The target is a receptor L-domain-containing protein from the hookworm Necator americanus, and the sequence used may be just one domain of it.

Target sequence: MLVMSSDTVSEAEMNAVCSKAVYMEICIVIRSSSFKSFKCPYLRELKSCKPGVPAIRIVGNPLLTDVSISKTLLYRVGTLEVRGNPNLSERSIMELKRLCPECIIRRQP

The site is made largely of loops, with a few neighbouring strand positions. It takes in the target's Ser32 to Ser34, Val59 to Leu63, the stretch from Arg83 to Asn87, and Pro109. The binder is a nanobody that meets this surface with both its CDR loops and its framework, and its residues are numbered sequentially rather than by an antibody scheme.

Starting design: QVQLVESGGGLVQAGGSLRLSCAASGFTIKNLTLAWYRQAPGKEREWVAAILSIGGEIKYADSVKGRFTISRDNAKNTVYLQMNSLKPEDTAVYYCYVFDDDAYWGQGTQVTVSA

Folding the sequences together gives this model.
């Protein structure tokens, strides 16, 4: 079971991993961090590290403005939770909602 | 019941100072993510400063670095924003933000900086 958290992994390190990833079975947590961006441009398949837990949780990041995940992502149900990021761009929110309409995705709580 | 109440806004001349306060009730601010945002008329809300919950790291927007200081007083359960060397472009409604599993906002306090 693989977990990457903003508590122990830097913005540069986490983006370096996701920038090249095509398939991941992982739980990524970006919580209350100084991250400004998070991008997974080539991600095609994403599975959570644990049943019932989102594969990517991005919550409570005051500086975060840009989140981008590949439009080619195949497995989306329950895989994303993005909330409480007040400066997250409208473009990022719209793109994430288009990618996973049933996921919890909003700029504010 | 959770409440955040801002105070300390007002009218000030350029070059002046103001101290904004955000008093929290219904929860303890210790170890929580705390931030200030501002919104000028006709503009999108902009982040100003933050104290991050993990490690207590303090960050500032480039536009306010060296002029503004965010702090907290855990005994008074209050977040502060000390604003020095104020400029007309700092004119905005300032909002206190706290993240504790959900996001909570204050009502805002007006800051007006005259030339």
């Amino acid at each position: 079971m693989l977990v990457m958290s903003s508590d122990t992994v830097s913005e540069a390190e986490m983006n370096a991993v996701c920038s090249k990833a095509v398939y991941m079975e992982i739980c990524i947590v970006i919580r209350s961090s100084s991250f400004k961006s998070f991008k997974c441009p080539y991600l095609r398949e994403l599975k959570s590290c644990k049943p019932g837990v989102p594969a990517i949780r991005i919550v409570g990041n005051p500086l975060l403005t840009d989140v981008s995940i590949s439009k080619t992502l195949l497995y989306r149900v329950g895989t994303l939770e993005v909330r409480g990021n007040p400066n997250l761009s409208e473009r990022s929110i719209m793109e994430l909602k288009r990618l996973c309409p049933e996921c919890i995705i909003r700029r504010q709580p | 019941q959770v409440q955040l109440v801002e105070s300390g806004g007002g009218l000030v001349q350029a070059g002046g100072s103001l101290r904004l306060s955000c008093a929290a009730s219904g929860f303890t601010i210790k170890n929580l993510t705390l931030a200030w945002y501002r919104q000028a008329p006709g503009k999108e809300r902009e982040w100003v400063a933050a104290i991050l919950s993990i490690g207590g790291e303090i960050k500032y927007a480039d536009s306010v670095k060296g002029r503004f200081t965010i702090s907290r007083d855990n005994a008074k359960n209050t977040v502060y924003l000390q604003m020095n060397s104020l400029k007309p472009e700092d004119t905005a409604v300032y909002y206190c933000y706290v993240f504790d599993d959900d996001a909570y906002w204050g009502q805002g306090t007006q800051v007006t900086v005259s030339a």

All structures and effects described here are computational predictions, assessed at the binding interface, and none has been measured. Each round makes substitutions in the working design, the best binder up to that point, and is judged against it.

The first round makes F99T in CDR3, where the binder's Phe99 lies against the target's Val59 and Gly60. The prediction is a large regression from the working design. The variant has no reliable docked position, which suggests that a short, polar side chain cannot cover the surface the ring does.

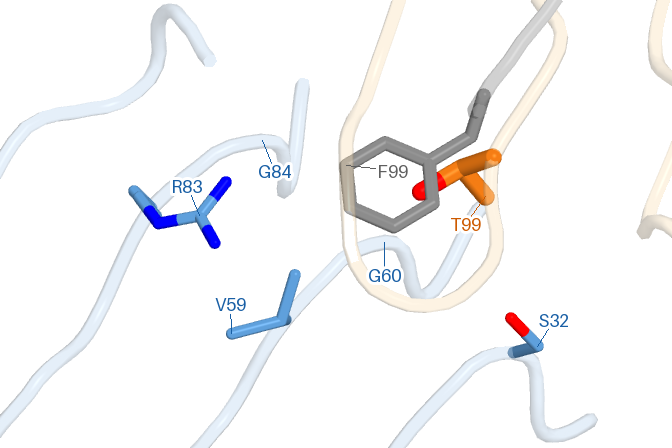
F99T near the target's Val59 and Gly60, with the old side chain in gray, the new one in orange and target residues in blue. Only one of the repeated predictions is pictured each time, with dashes for its possible hydrogen bonds; the description keeps to bonds found in a majority of the models.

A103E replaces a CDR3 alanine that touches the target's Pro109. Predicted engagement is sharply reduced, and the complex cannot be modelled with confidence. A longer, charged side chain may be hard to accommodate against a nonpolar proline ring.

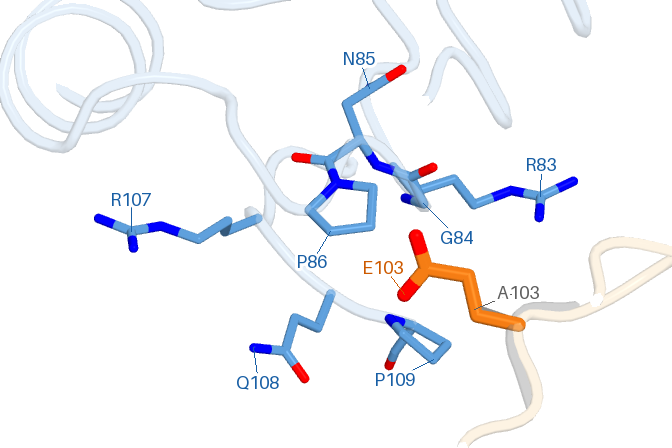
A103E laid onto the earlier pose, near the target's Pro86, Gln108 and Pro109.

Next, F99L is paired with D102E, changing both the ring on the target's Val59 and Gly60 and an aspartate that forms a salt bridge with the target's Arg83. Together they severely compromise predicted affinity. No dependable pose emerges. Both are conservative in chemistry but alter shape, and this round cannot separate their effects.

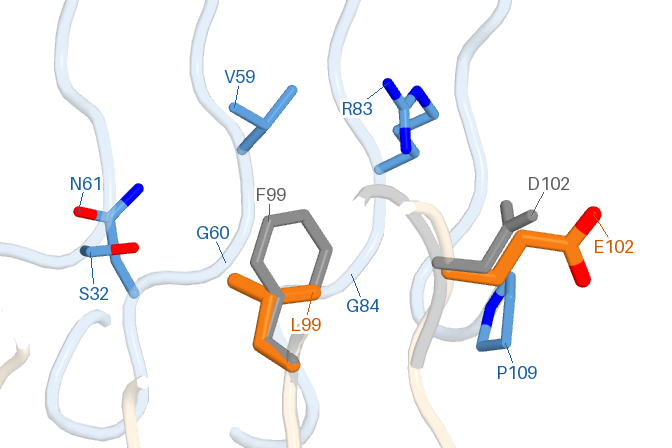
F99L and D102E laid onto the earlier pose, near the target's Val59, Gly60 and Arg83.

F99G removes the side chain that covers the target's Val59 and Gly60. The computed result falls far below the working design, with the binder's placement uncertain. Glycine presumably leaves that patch bare and may also loosen CDR3.

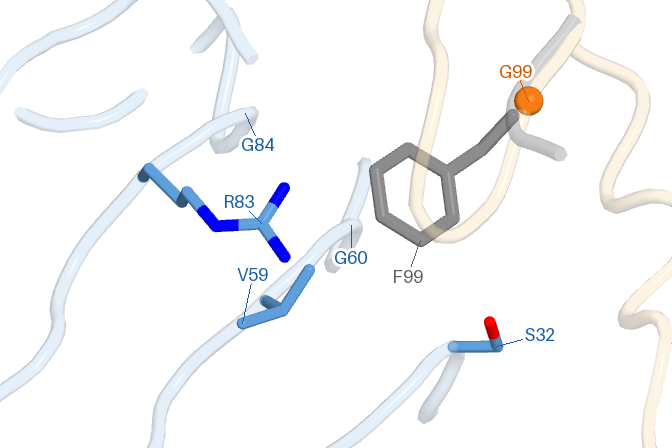
F99G beside the target's Val59, Gly60 and Gly84.

In CDR2, L52F changes a leucine resting on the target's Ser33, Ser34 and Pro62. Predicted engagement improves, and Phe52 joins the working design. The ring keeps those contacts and also reaches the target's Leu63, so broader nonpolar packing is the likely gain. Nearby, the binder's Thr33 shifts its hydrogen bond to the backbone of the target's Ser32, and the binder's Ala50 loses touch with Pro62.

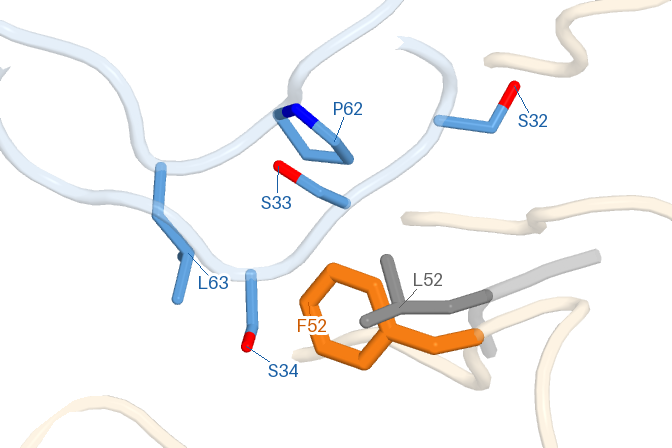
L52F with the target's Ser33, Ser34, Pro62 and Leu63.

Y97I replaces a CDR3 tyrosine that hydrogen-bonds to the backbone of the target's Gly84 and lies against its Pro86. The substitution greatly weakens predicted affinity. Ile97 makes no stable contact, and the binder's Phe99 moves off the target's Val59 toward Pro62 and Pro86. Isoleucine has neither the reach nor the hydroxyl of tyrosine, so hydrophobicity alone appears insufficient here.

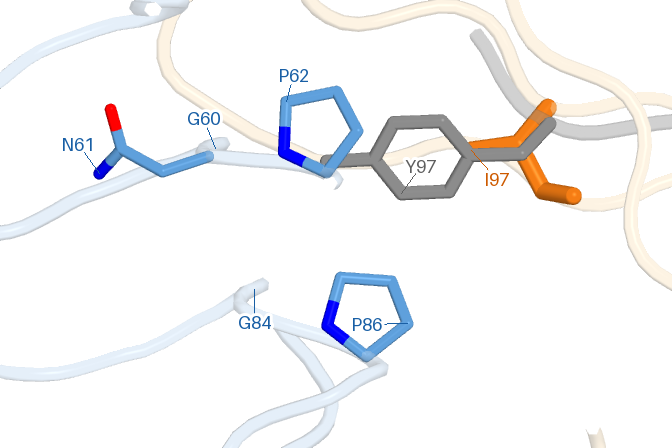
Y97I near the target's Pro62, Gly84 and Pro86.

The following round combines L34M and I54P. The binder's Leu34, in CDR1, has no lasting contact with the target, while its Ile54, in CDR2, touches the target's Asp7. The pair is a predicted improvement, and both are carried forward. Met34 still makes no steady contact and Pro54 only grazes Asp7, so the contacts do not explain the gain. Better internal packing or a stiffer CDR2 is possible, but neither substitution can be credited alone.

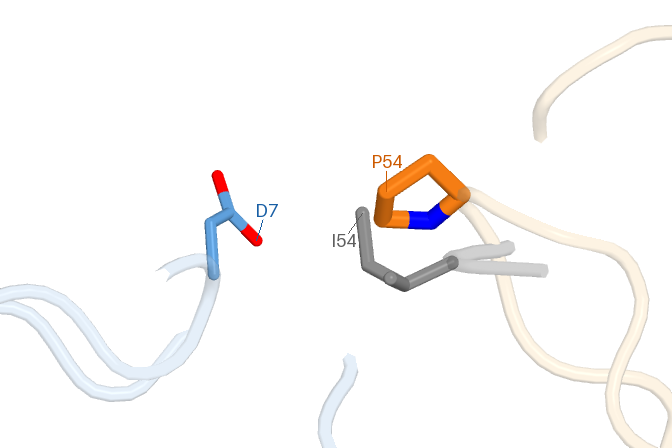
I54P beside the target's Asp7.

T33N alters a CDR1 threonine that hydrogen-bonds to the backbone of the target's Ser32 and packs against Ser32 and Pro62. Modelled engagement drops steeply, leaving no trustworthy pose. Asparagine can also form hydrogen bonds, but its longer, more polar side chain may fit poorly beside the proline.

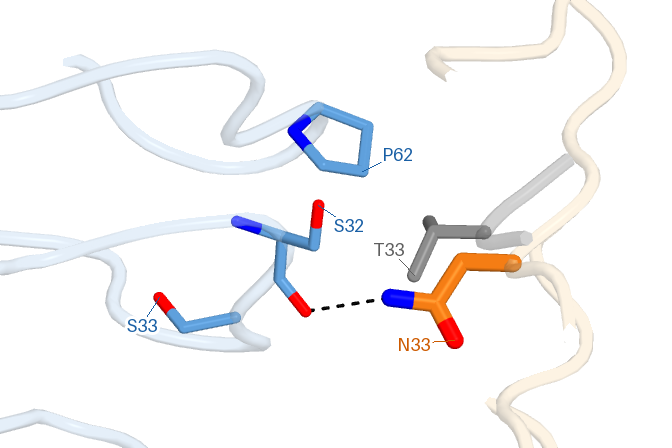
T33N with the target's Ser32, Ser33 and Pro62.

E57R and Y97G come together, replacing a CDR2 glutamate that brushes the target's Ser34 and the tyrosine that engages its Gly84 and Pro86. Predicted affinity is badly compromised. Neither new residue holds a contact, and the binder's Phe99 again leaves Val59 for the target's Pro62 and Pro86. The resemblance to Y97I points to the missing tyrosine, though a contribution from the charge reversal cannot be excluded.

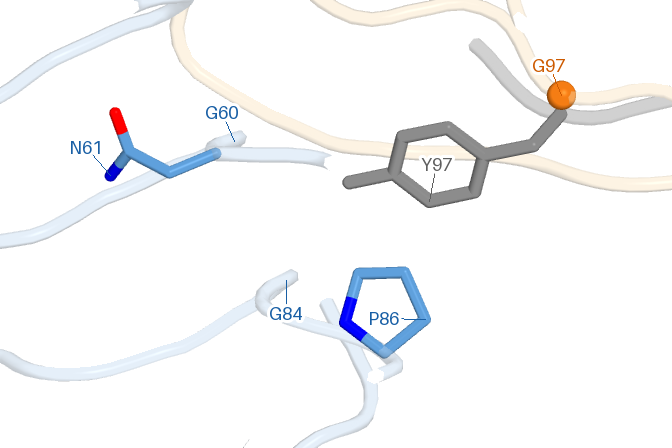
Y97G near the target's Gly84 and Pro86.

F99M is then made with D102T. In the working design, Phe99 covers the target's Val59, Gly60 and Gly84, while Asp102 only skims its Arg83 and Arg106. The model shows a large regression and cannot place the binder confidently. Flexible methionine may be a poor stand-in for a flat ring, but the threonine could share the blame.

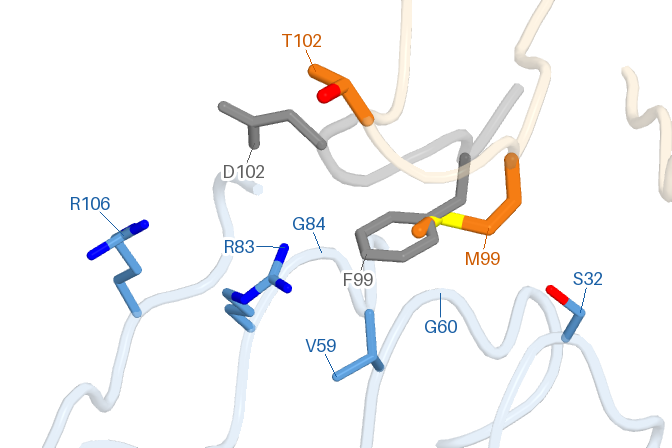
F99M and D102T near the target's Val59, Gly60, Arg83 and Arg106.

F99L now appears alone, at the same position over the target's Val59, Gly60 and Gly84. Predicted engagement is heavily reduced, again without a credible pose. Leucine is therefore damaging in the model even without D102E. Taken with the other replacements, this suggests a need for the breadth and flatness of an aromatic ring, which can lie close against glycine backbone.

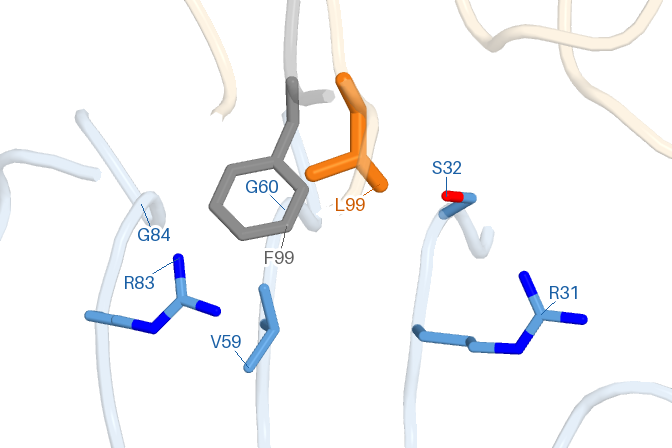
F99L with the target's Val59, Gly60 and Gly84.

F52S and K59Y change two CDR2 residues: the phenylalanine spanning the target's Ser33, Ser34, Pro62 and Leu63, and a lysine touching its Ser34. Computed affinity is far weaker, and the docking becomes uncertain. Serine probably gives up too much nonpolar surface, although the tyrosine's own effect is unknown.

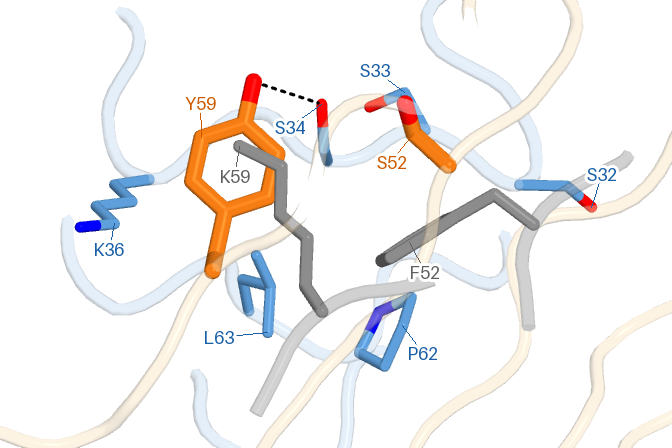
F52S and K59Y near the target's Ser33, Ser34, Pro62 and Leu63.

T33A trims the threonine that touches the target's Pro62 and hydrogen-bonds to its Ser32 backbone. The prediction is essentially unchanged, and the working design keeps Thr33. Alanine retains only packing against Ser32, while the binder's Phe52 gains contact with that serine and its Lys59 moves from the target's Ser34 to Leu63. The hydrogen bond seems dispensable here, perhaps because neighbours compensate.

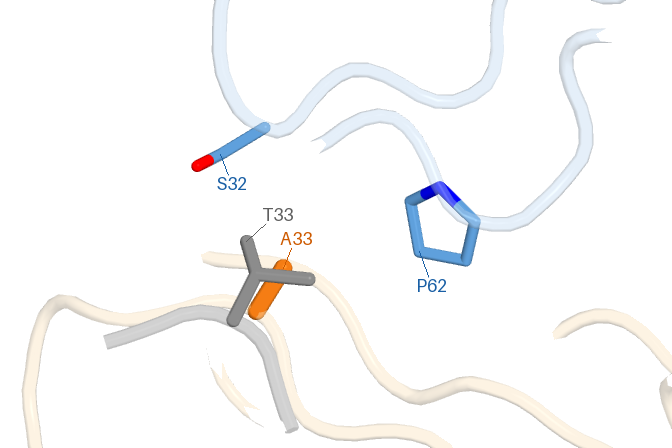
T33A beside the target's Ser32 and Pro62.

A35N enlarges a CDR1 alanine that sits against the target's Pro62. Expected engagement is much reduced, and no convincing complex forms. Binder side chains closely surround this proline, probably leaving little room for a polar amide.

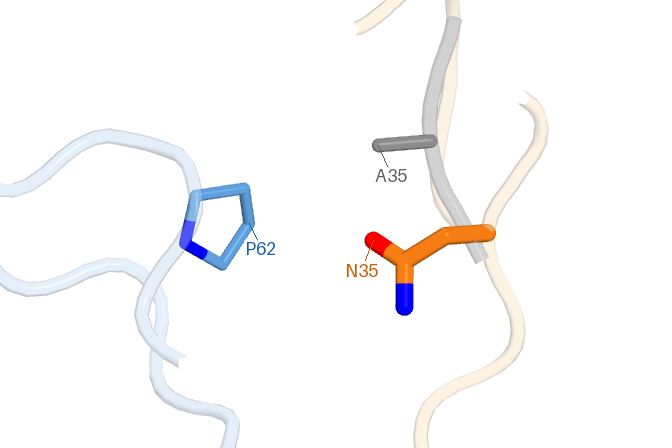
A35N next to the target's Pro62.

F52W puts a larger ring in place of the one on the target's Ser33, Ser34, Pro62 and Leu63. Predicted affinity suffers greatly, and the pose is no longer reliable. Since phenylalanine improves on leucine, the likely explanation is a size limit that tryptophan exceeds.

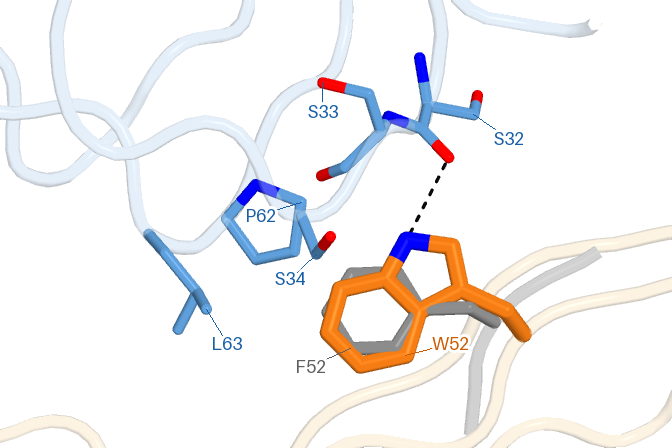
F52W with the target's Ser33, Ser34, Pro62 and Leu63.

Y97K swaps the tyrosine on the target's Gly84 and Pro86 for a long, charged residue. This is a predicted regression from the working design. Lys97 finds no steady partner and the binder shifts, bringing its Pro54 against the target's Ser6 and Asp7. The binder's Ala35 loses its contact with the target's Pro62, and its Tyr37 loses the hydrogen bond to that residue's backbone. Tyr97 thus seems to help set the orientation of the whole interface.

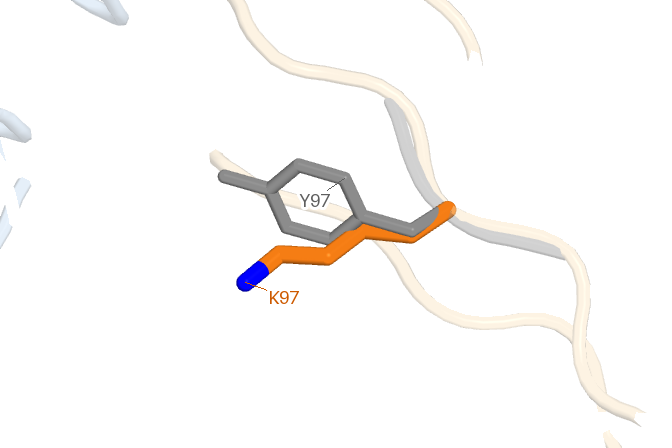
Y97K with the old binder laid onto the new pose and no target residue close enough to be drawn.

L32G removes a CDR1 side chain that has no steady contact with the target. Modelled engagement improves, and Gly32 enters the working design. The glycine makes no stable contact either, but the binder's Asp101 gains a salt bridge with the target's Arg31, its Tyr37 reaches Asn87, and its Ala50 returns to Pro62. Meanwhile the binder's Thr33 lets go of the target's Ser32, and Phe99 of Gly84. The benefit is presumably indirect, with a more pliable CDR1 letting the binder settle differently.

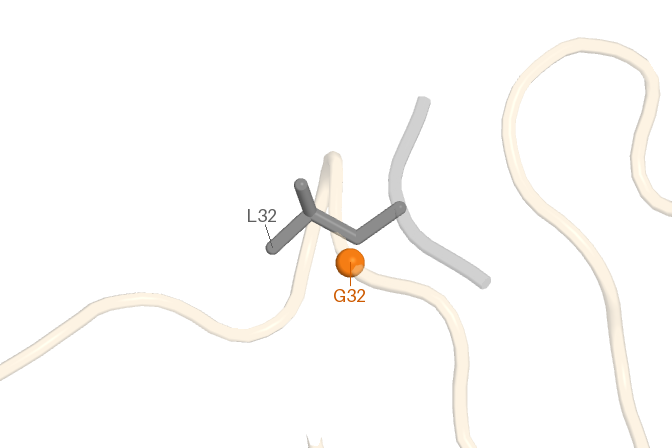
L32G, with no target residue close enough to be drawn.

T33A is tried in this new setting, where the binder's Thr33 touches only the target's Pro62. Predicted affinity is weakened, so the threonine stays. Ala33 packs against the target's Ser32 and Pro62, and the binder's Glu57 gains a hydrogen bond to Ser34. However, the framework's Arg45 loses its hydrogen bond to the backbone of the target's Pro86, and Tyr37 loses Asn87. Those more distant losses may explain why a previously neutral substitution now carries a cost.

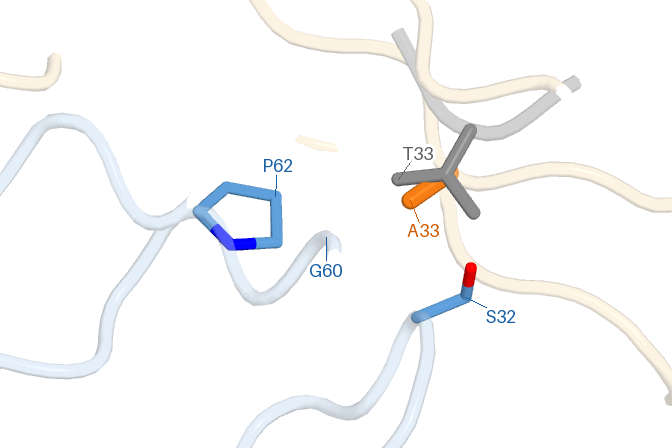
T33A near the target's Ser32, Gly60 and Pro62.

The best design overall carries L32G, L34M, L52F and I54P. It has a confidently modelled interface and is predicted to bind far better than the starting design.

Final design: QVQLVESGGGLVQAGGSLRLSCAASGFTIKNGTMAWYRQAPGKEREWVAAIFSPGGEIKYADSVKGRFTISRDNAKNTVYLQMNSLKPEDTAVYYCYVFDDDAYWGQGTQVTVSA

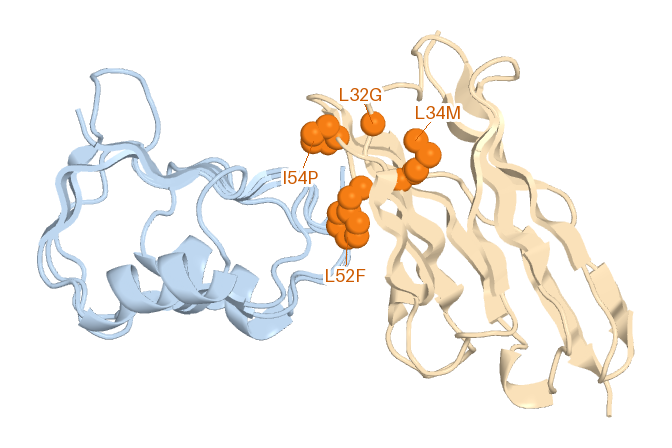
The whole final complex, with the target in pale blue, the binder in pale orange and the side chains that differ from the start as orange spheres.

For this target, the predictions favor aromatic side chains of the right size around its prolines and glycines. The binder needs Phe99 over the target's Val59 and Gly60, Tyr97 to pack on Pro86 and hydrogen-bond to the Gly84 backbone, and Phe52 across Ser33, Ser34, Pro62 and Leu63. Small residues suit the close approaches: the binder's Thr33 and Ala35 at the target's Pro62, and its Ala103 at Pro109. The framework's Tyr37, Arg45, Trp47 and Trp105 and the salt bridge from Asp101 to the target's Arg31 complete the modelled interface, though none is tested by substitution.

The predictions argue against non-aromatic replacements at binder positions 97 and 99, tryptophan at 52, and larger polar or charged residues at 33, 35 and 103. They favor glycine at 32 and the Met34 and Pro54 pair, which make little or no direct contact and may act by shaping the loops that do.